# Fitting a helical minibinder to the strands of UreE

How does a small helical protein grip a surface where aromatic rings lie among charged side chains? The rings call for a snug nonpolar cover, but a charge shut away from water without a partner carries a penalty. This site on the urease accessory protein UreE, from Gammaproteobacteria, poses that problem for a 71-residue minibinder.

The target sequence, which may be one domain of the protein: MLEIYEVIPAQEMQNKQTQLTVELRFDERQKSRHKTQTTCGKDLGWFIERGYVLAHGEGLQSKCGEIITVVAAKESVSEVTAENTHQLMRAAYHLGNRHVPLQVDPTKLAYLHDHVLDDMVRGLGLTVTAAQAPFTPESGAYHGTTGHGGGHSHSHGHSHDHHHDHSH

The starting binder: MTVEERMDELEDILLAAIQESRRRGDPEAADQFAALLVPLMDDGLTDAQLMAHHGPAMRFVREWRRREGLQ

Structure prediction before any mutation:
């Protein structure tokens, strides 16, 4: 088993060559202790600080120096589109108030599939479409977490809830 | 403290010890801590097995931290 005790931030991965990848759903990227397999079937396990969220494009460095690239897996998401940008901005505001992990793209929003949220967003007059796609939500600065590559947040874990796995 | 909470604490302490021993250039110590940490990923351990592991592992890491001048 490849043993991981350190994460390489995505910006430091640009000058590294790696042949190993692991595809992870958002719920897996939030785990501080997890055992899984690379895409080629090698066993790996990571042990990282609680509250750290693995980002797409980061590296998991094994104790032997192998580097595994984190790839956001395709998963069930709801994609939100609208006729104009103002409607998307208003939807992002309302979803943010509910502390929804939210991906913000230039012409769409996305969140993990949820019928209740879908109904709310459709009630605001926007279009919601089911999709299978990588989910890369905004870093949770407004949630008291940093979600940064390689960095620890403070607050770190936030605030006063260090061992709470809030988005679990 | 529950068994789960005690094991979470032990895992956090073992991870910190692995990282610190690697920073100090002591890969042998890091391997000893990893040998205590990695088996805890198995879901098949009973509470009695976890607690039998917890005491000796906690003493080992605390003795190492004391020798190294760590808290």
């Amino acid at each position: 088993m490849l043993e991981i005790y350190e994460v390489i931030p995505a910006q430091e991965m640009q000058n590294k060559q790696t042949q190993l990848t692991v595809e992870l759903r958002f719920d897996e990227r939030q785990k501080s202790r997890h055992k899984t397999q690379t895409t080629c079937g090698k066993d790996l396990g990571w042990f990282i600080e609680r509250g750290y969220v693995l980002a797409h494009g980061e590296g998991l460095q094994s104790k032997c120096g192998e580097i595994i690239t984190v790839v956001a897996a395709k998963e069930s998401v709801s994609e939100v589109t609208a006729e104009n940008t103002h409607q998307l901005m208003r939807a992002a505001y309302h979803l943010g108030n509910r502390h929804v992990p939210l991906q913000v793209d230039p012409t769409k929003l996305a969140y993990l599939h949820d019928h209740v949220l879908d109904d709310m967003v459709r009630g605001l007059g926007l279009t919601v479409t089911a999709a299978q796609a990588p989910f890369t939500p905004e870093s949770g600065a407004y949630h008291g977490t940093t979600g940064h590559g390689g960095g620890h947040s403070h607050s770190h874990g936030h605030s006063h809830d260090h061992h709470h796995d809030h988005s679990h | 403290m529950t068994v789960e909470e005690r094991m979470d604490e032990l895992e956090d302490i073992l991870l910190a010890a692995i990282q610190e021993s690697r920073r100090r250039g002591d890969p042998e110590a890091a391997d000893q801590f990893a040998a205590l940490l990695v088996p805890l990923m198995d879901d098949g351990l009973t509470d009695a097995q976890l607690m039998a592991h917890h005491g000796p592992a906690m003493r080992f890491v605390r003795e190492w931290r004391r020798r190294e001048g760590l808290q």

Every structure and binding verdict here comes from computation, and none from experiment.

In the starting model, two binder helices lie against the target's strands and neighbouring loops. The binder's L15, I18, L37, V38 and M41 cover the region around target Y5 and F47. Its acidic D8, E11 and D12 face target R33 and R50, while its D31 pairs with target K63. Each round makes one or more swaps in the parent sequence, meaning the best binder so far.

## Round 1: E11K

It seems from the prediction that E11K, placed in the parent sequence, is unfavorable to binding. The binder's E11, on helix 1, forms salt bridges with target R33 and R50. The lysine variant has no reliable docked position, so its contacts cannot be read. A reasonable inference is that a positive charge beside two arginines turns attraction into repulsion. The parent keeps E11.

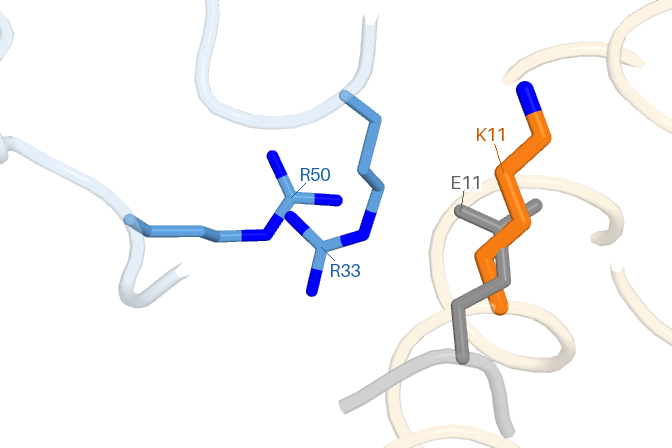
E11K is shown with target R33 and R50, with the old side chain in gray, the new one in orange and the target's residues in blue. Each close-up shows one of several predicted models, with close polar atoms joined by dashes; the discussion ignores those that don't recur across predictions.

## Round 2: A34M/M41W

According to the prediction, the A34M/M41W variant binds the target far worse than the parent. Both positions lie on helix 2, where A34 only grazes target E3 and Y5, and M41 rests against target H34, K35 and F47. Both swaps add bulk, and no trustworthy complex emerges. Crowding is plausible, but the loss cannot be assigned to either swap. Neither is kept.

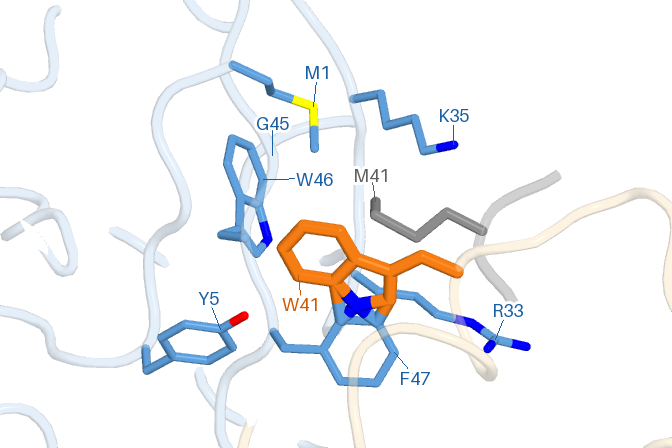
M41W is shown among target residues including K35, G45, W46 and F47.

## Round 3: L15D/M41Q

The computed binding outlook for L15D/M41Q is likely negative. The binder's L15, on helix 1, sits against target Y5, F47 and I48, and its M41 reaches the same F47 from helix 2. With both made polar, the binder's placement becomes uncertain. Polar groups are costly to pull out of water onto a nonpolar surface, which could matter at either position. The parent stands.

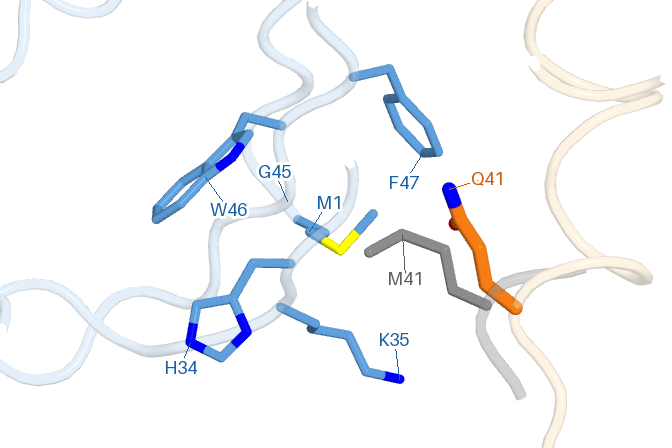
M41Q, with the variant laid onto the parent's pose, is shown near target H34, K35, W46 and F47.

## Round 4: D8Y

The D8Y variant probably binds less strongly, as modelled. D8 on helix 1 engages target R50 through a salt bridge, close packing and a hydrogen bond from its own backbone. Tyrosine can stack against arginine, but no dependable pose supports that here. The missing negative charge is a likely cause, and D8 stays.

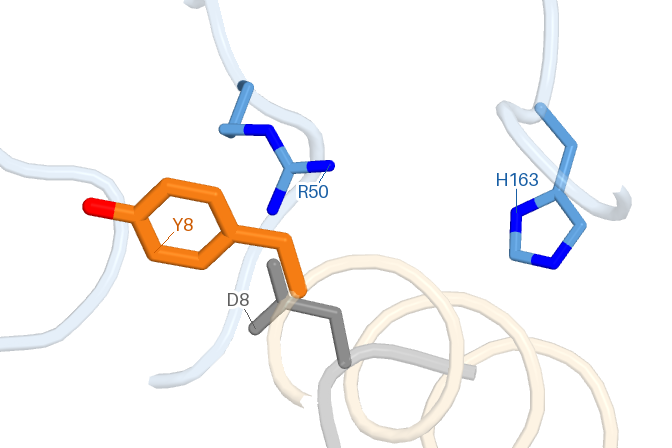
D8Y is shown with target R50 and H163.

## Round 5: A34N

The predicted interaction between the target and the A34N variant suffers greatly. The binder's A34 makes only glancing contact with target E3 and Y5, yet asparagine there leaves the complex without a settled arrangement. Alanine may be useful because its small size lets helix 2 come close. That reading also fits round 2, and A34 is retained.

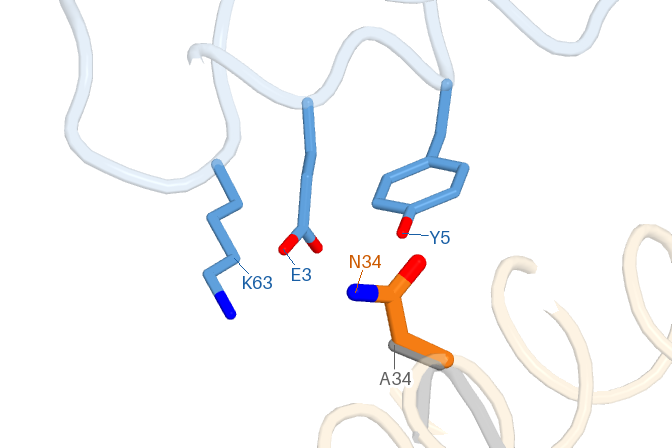
A34N is overlaid on the parent's pose beside target E3, Y5 and K63.

## Round 6: L37Y

Placed in the parent sequence, L37Y seems highly unfavorable to predicted binding. L37 on helix 2 leans on target F47, whereas the tyrosine variant cannot be positioned with confidence. Aromatic rings can pack well together, but they need room and a suitable angle. Tyrosine may be too long and rigid for this spot, and the swap is dropped.

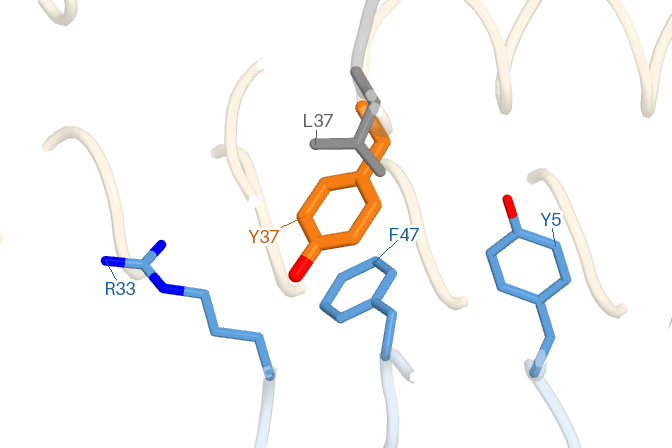
L37Y is shown with target Y5, R33 and F47.

## Round 7: Q19N

The prediction has the Q19N variant binding far worse than the parent. Q19 on helix 1 hydrogen-bonds to the backbone of target Y5. Asparagine offers the same amide on a chain one carbon shorter, so it may fail to reach, although there is no reliable pose in which to check. Q19 remains.

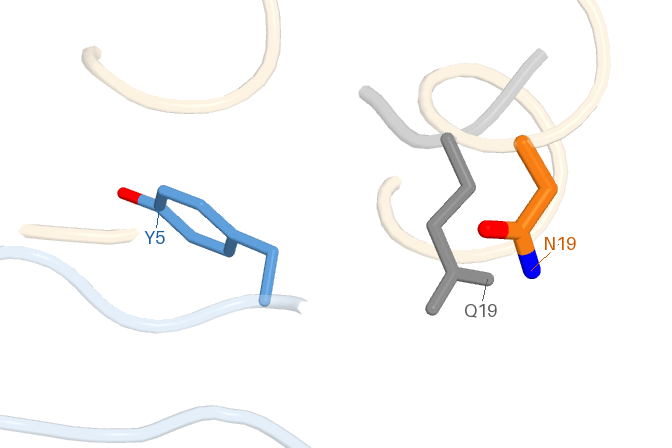
Q19N is shown next to target Y5.

## Round 8: D31H/A34L

For D31H/A34L, the modelled binding outlook is strongly negative. On helix 2, the first swap removes the acid that pairs with target K63, and the second enlarges the alanine near target E3 and Y5. No convincing complex results. Every variant replacing A34 so far has fared badly, but the lost salt bridge could also account for this result. Both swaps are discarded.

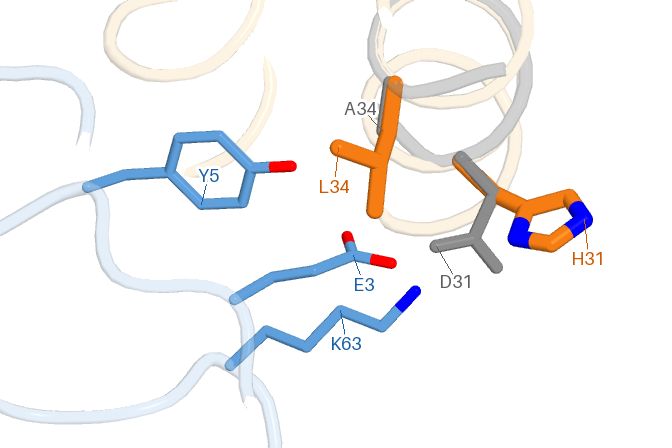
D31H and A34L are laid onto the parent's pose near target E3, Y5 and K63.

## Round 9: L15K

The L15K variant is expected to bind much less strongly. It puts a charge where the binder's leucine covers target Y5, F47 and I48, and its docking is unresolved. Unlike round 3, this round isolates position 15. The result suggests that this patch needs a nonpolar partner, and the parent is unchanged.

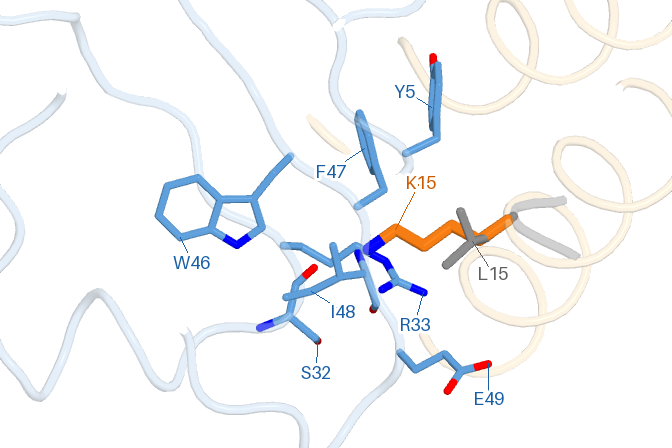
L15K is overlaid on the parent's pose among target residues including Y5, F47, I48 and E49.

## Round 10: M41N

The computed interaction between the target and the M41N variant suffers. Methionine's long, flexible side chain lies along target H34, K35 and F47. Asparagine is shorter and polar, so it presumably cannot fill the same space, though the variant gives no firm pose to inspect. The binder keeps M41.

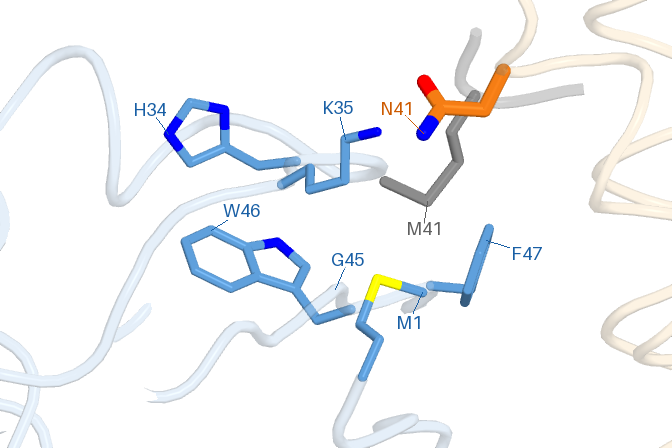
M41N is laid onto the parent's pose near target H34, K35, W46 and F47.

## Round 11: L37V

It seems from the prediction that L37V, placed in the parent sequence, is favorable to binding. Leucine touches target F47, while the smaller valine touches both Y5 and F47 as the binder shifts. The binder's E11 and L14 gain packing against target F47, and its L15 reaches target E49.

The shift also has costs. Binder L15 leaves target Y5, binder Q19 loses its hydrogen bond to that residue's backbone, and binder D12 stops packing against target R50. Taken with L37Y, the result suggests that less bulk at position 37 lets the helices settle better around target F47. L37V joins the parent sequence.

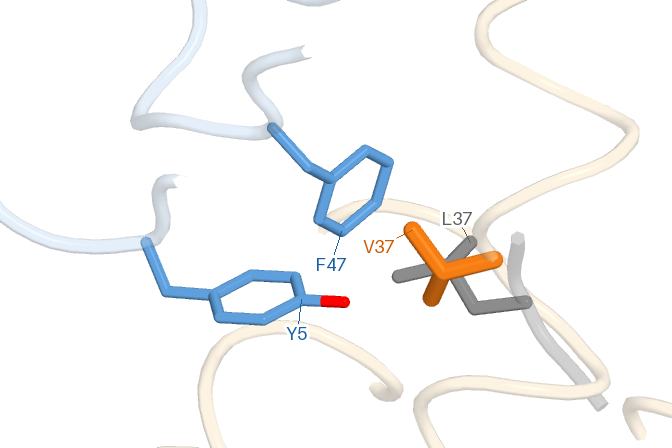
L37V is shown with target Y5 and F47.

## Round 12: E11D

According to the prediction, the E11D variant binds the target far better than the parent. Glutamate and aspartate both lie against target R33 and F47, and both form a salt bridge with R33. The new contact appears elsewhere, between binder L40 and target R33. A shorter acid may draw the surfaces closer and give up less flexibility on binding, but the contacts alone hardly explain so large a gain. E11D is carried forward with L37V.

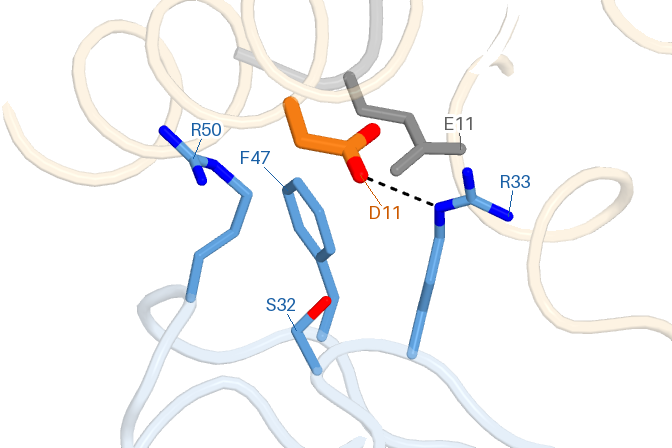
E11D is shown with target S32, R33, F47 and R50.

## Round 13: R22K

The predicted binding outlook for R22K is strongly negative. R22 on helix 1 touches target K63 in the starting design, but has no persistent target contact in the current parent. Lysine preserves the charge, yet the variant has no dependable placement. The contacts do not explain this loss. R22 stays.

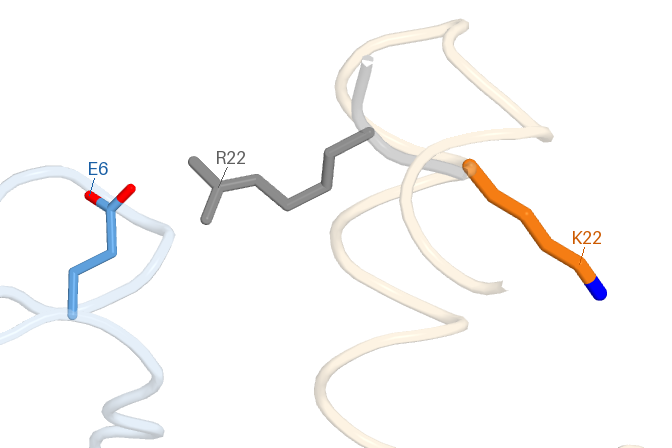
R22K is overlaid on the parent's pose with target E6.

## Round 14: I18R

By the model's estimate, the I18R variant probably binds much less strongly. I18 on helix 1 spans the rings of target Y5 and F47. With arginine there, no credible bound arrangement is found. A long, charged side chain is presumably a poor substitute for a compact hydrocarbon in the middle of the aromatic patch, and I18 is kept.

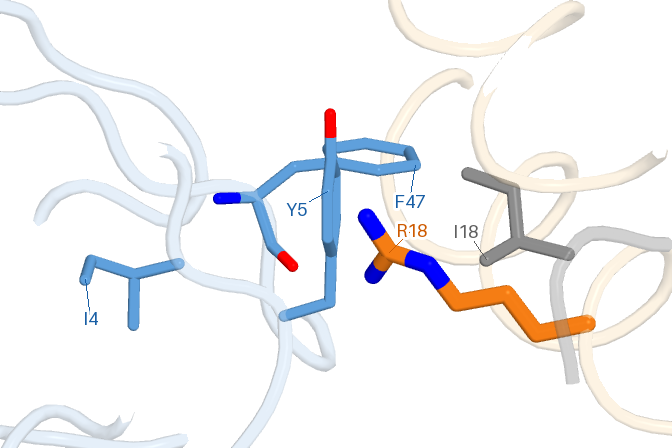
I18R is laid onto the parent's pose beside target I4, Y5 and F47.

## Round 15: V38K

The modelled interaction between the target and the V38K variant suffers greatly. In the parent, V38 on helix 2 rests on target M1, and its backbone hydrogen-bonds to target K35. Lysine instead forms a salt bridge with target E3, and the binder moves. Binder M41 loses its backbone-to-backbone hydrogen bond with target K35, and binder D43 loses its salt bridge with target K31. The new charge pair apparently cannot repay the disruption around it, so V38 remains.

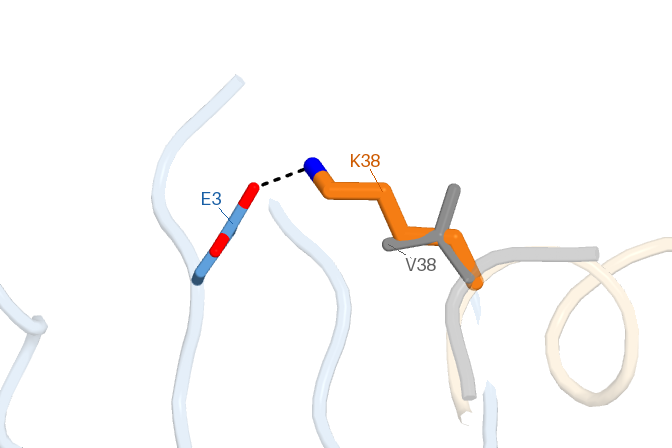
V38K is shown with target E3, with the parent binder laid onto the new pose.

## Round 16: D11N

In the parent sequence, D11N seems highly unfavorable to computed binding. Asparagine is nearly aspartate's shape but has no charge. It still touches target F47, and it also packs against target R50 and hydrogen-bonds to target S32 and the backbone of I48. The salt bridge with target R33, however, is gone.

Elsewhere, binder I18 parts from target F47, binder L40 parts from target R33, and binder D42 loses its salt bridge to target K35. Together with rounds 1 and 12, this points to a need for negative charge at position 11, best carried on a short side chain. D11 stays.

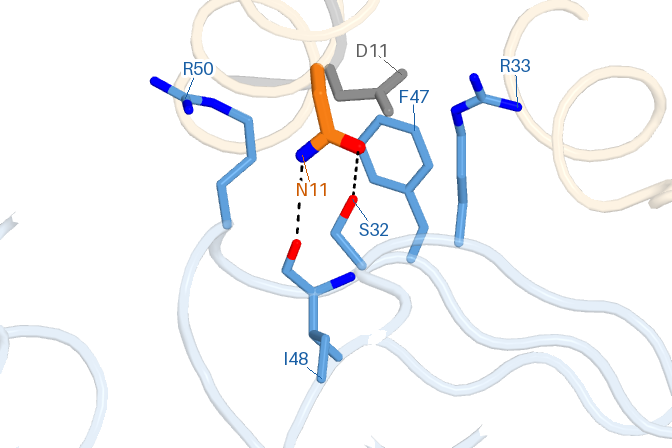
D11N is shown with target S32, R33, F47, I48 and R50, with the parent binder laid onto the new pose.

## Round 17: M41L

The prediction has the M41L variant binding far worse than the parent. The binder's M41 now lies against target H34, K35, G45 and W46, and its backbone bonds to that of K35. Leucine is also nonpolar, yet it leaves the docking uncertain. Since asparagine loses too, the position may depend on methionine's reach and unbranched shape as well as its oiliness. The swap is not kept.

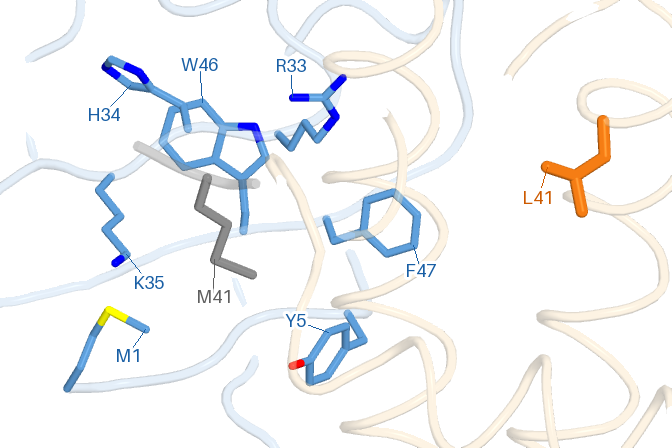
M41L is overlaid on the parent's pose among target residues including H34, K35, W46 and F47.

## Round 18: D42E

For D42E, the computed binding outlook is strongly negative. D42, in the loop after helix 2, sits against target K35 and forms a salt bridge with it. Glutamate keeps the charge but yields no reliable complex. Its extra carbon may misplace the acid or alter the loop's preferred shape. The parent retains D42.

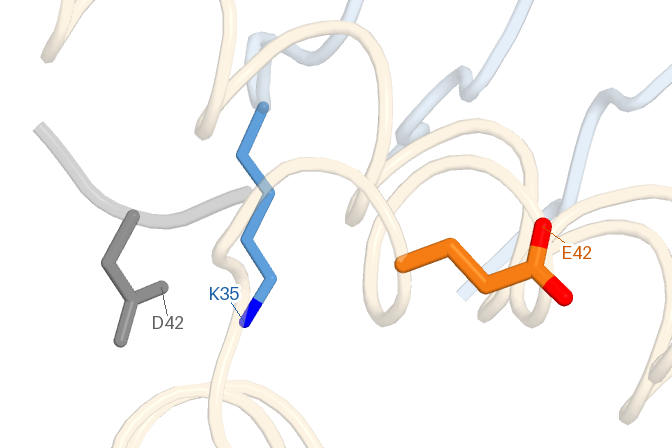
D42E is laid onto the parent's pose next to target K35.

## Round 19: L15F/D31E

The L15F/D31E variant probably binds more strongly, according to the model. F15 on helix 1 covers target F47, I48 and E49, as leucine does in the parent, and E31 on helix 2 preserves the salt bridge with target K63. The ring may offer a broader nonpolar face, and the longer acid may reach its lysine more easily. Because the partners are unchanged and neither swap is tested alone, neither can take the credit. Both are carried forward.

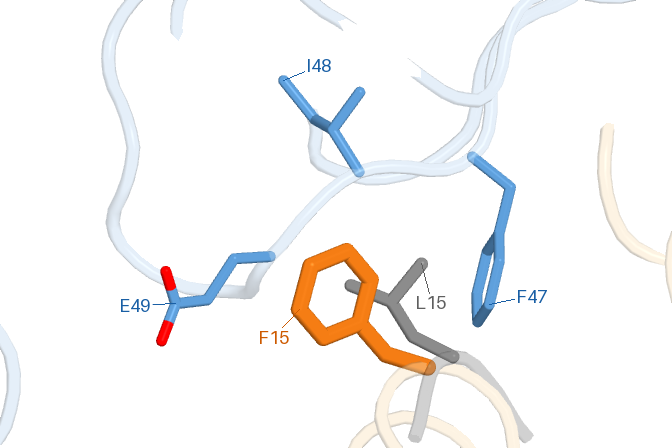
L15F is shown with target F47, I48 and E49.

## The resulting design

The best design overall is E11D/L15F/D31E/L37V, which is predicted to bind far better than the start. Its interface is modelled with confidence, and it once again includes the hydrogen bond from binder Q19 to the backbone of target Y5.

Its sequence: MTVEERMDELDDILFAAIQESRRRGDPEAAEQFAALVVPLMDDGLTDAQLMAHHGPAMRFVREWRRREGLQ

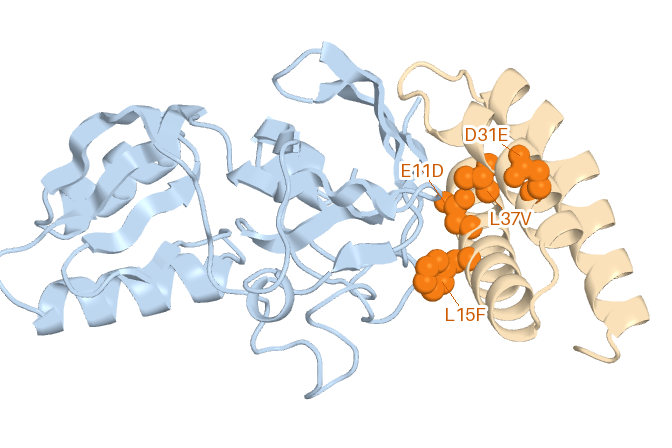
The whole final complex is shown with the target in pale blue, the binder in pale orange and the side chains that differ from the start as orange spheres.

## What this target wants from a binder

The predictions favor a closely fitted nonpolar centre over target Y5 and F47. In the best design, the binder's L14, F15, I18 and V37 supply it, with V38 beside target M1 and E3. Position 37 does best with the smallest residue tried there, valine. Position 41 favors methionine, which reaches target Y5, K35, G45 and W46 while its backbone pairs with that of K35.

Around that centre, the predictions favor acids facing the target's positive charges. Binder D8 and D12 meet target R50, binder D11 meets target R33, and binder E31 meets target K63. In the binder's loop, D42 and D43 pair with target K35 and K31, respectively. Length matters too, since aspartate is much preferred to glutamate at positions 11 and 42, and glutamine to asparagine at position 19.

The same predictions argue against placing charges at binder positions 15, 18 and 38, enlarging positions 34 and 37, or removing the acids at 8 and 11. They also favor keeping the binder's R22, for reasons the contacts do not reveal. Even a conservative swap or a new salt bridge should be judged by its modelled effect on the whole interface.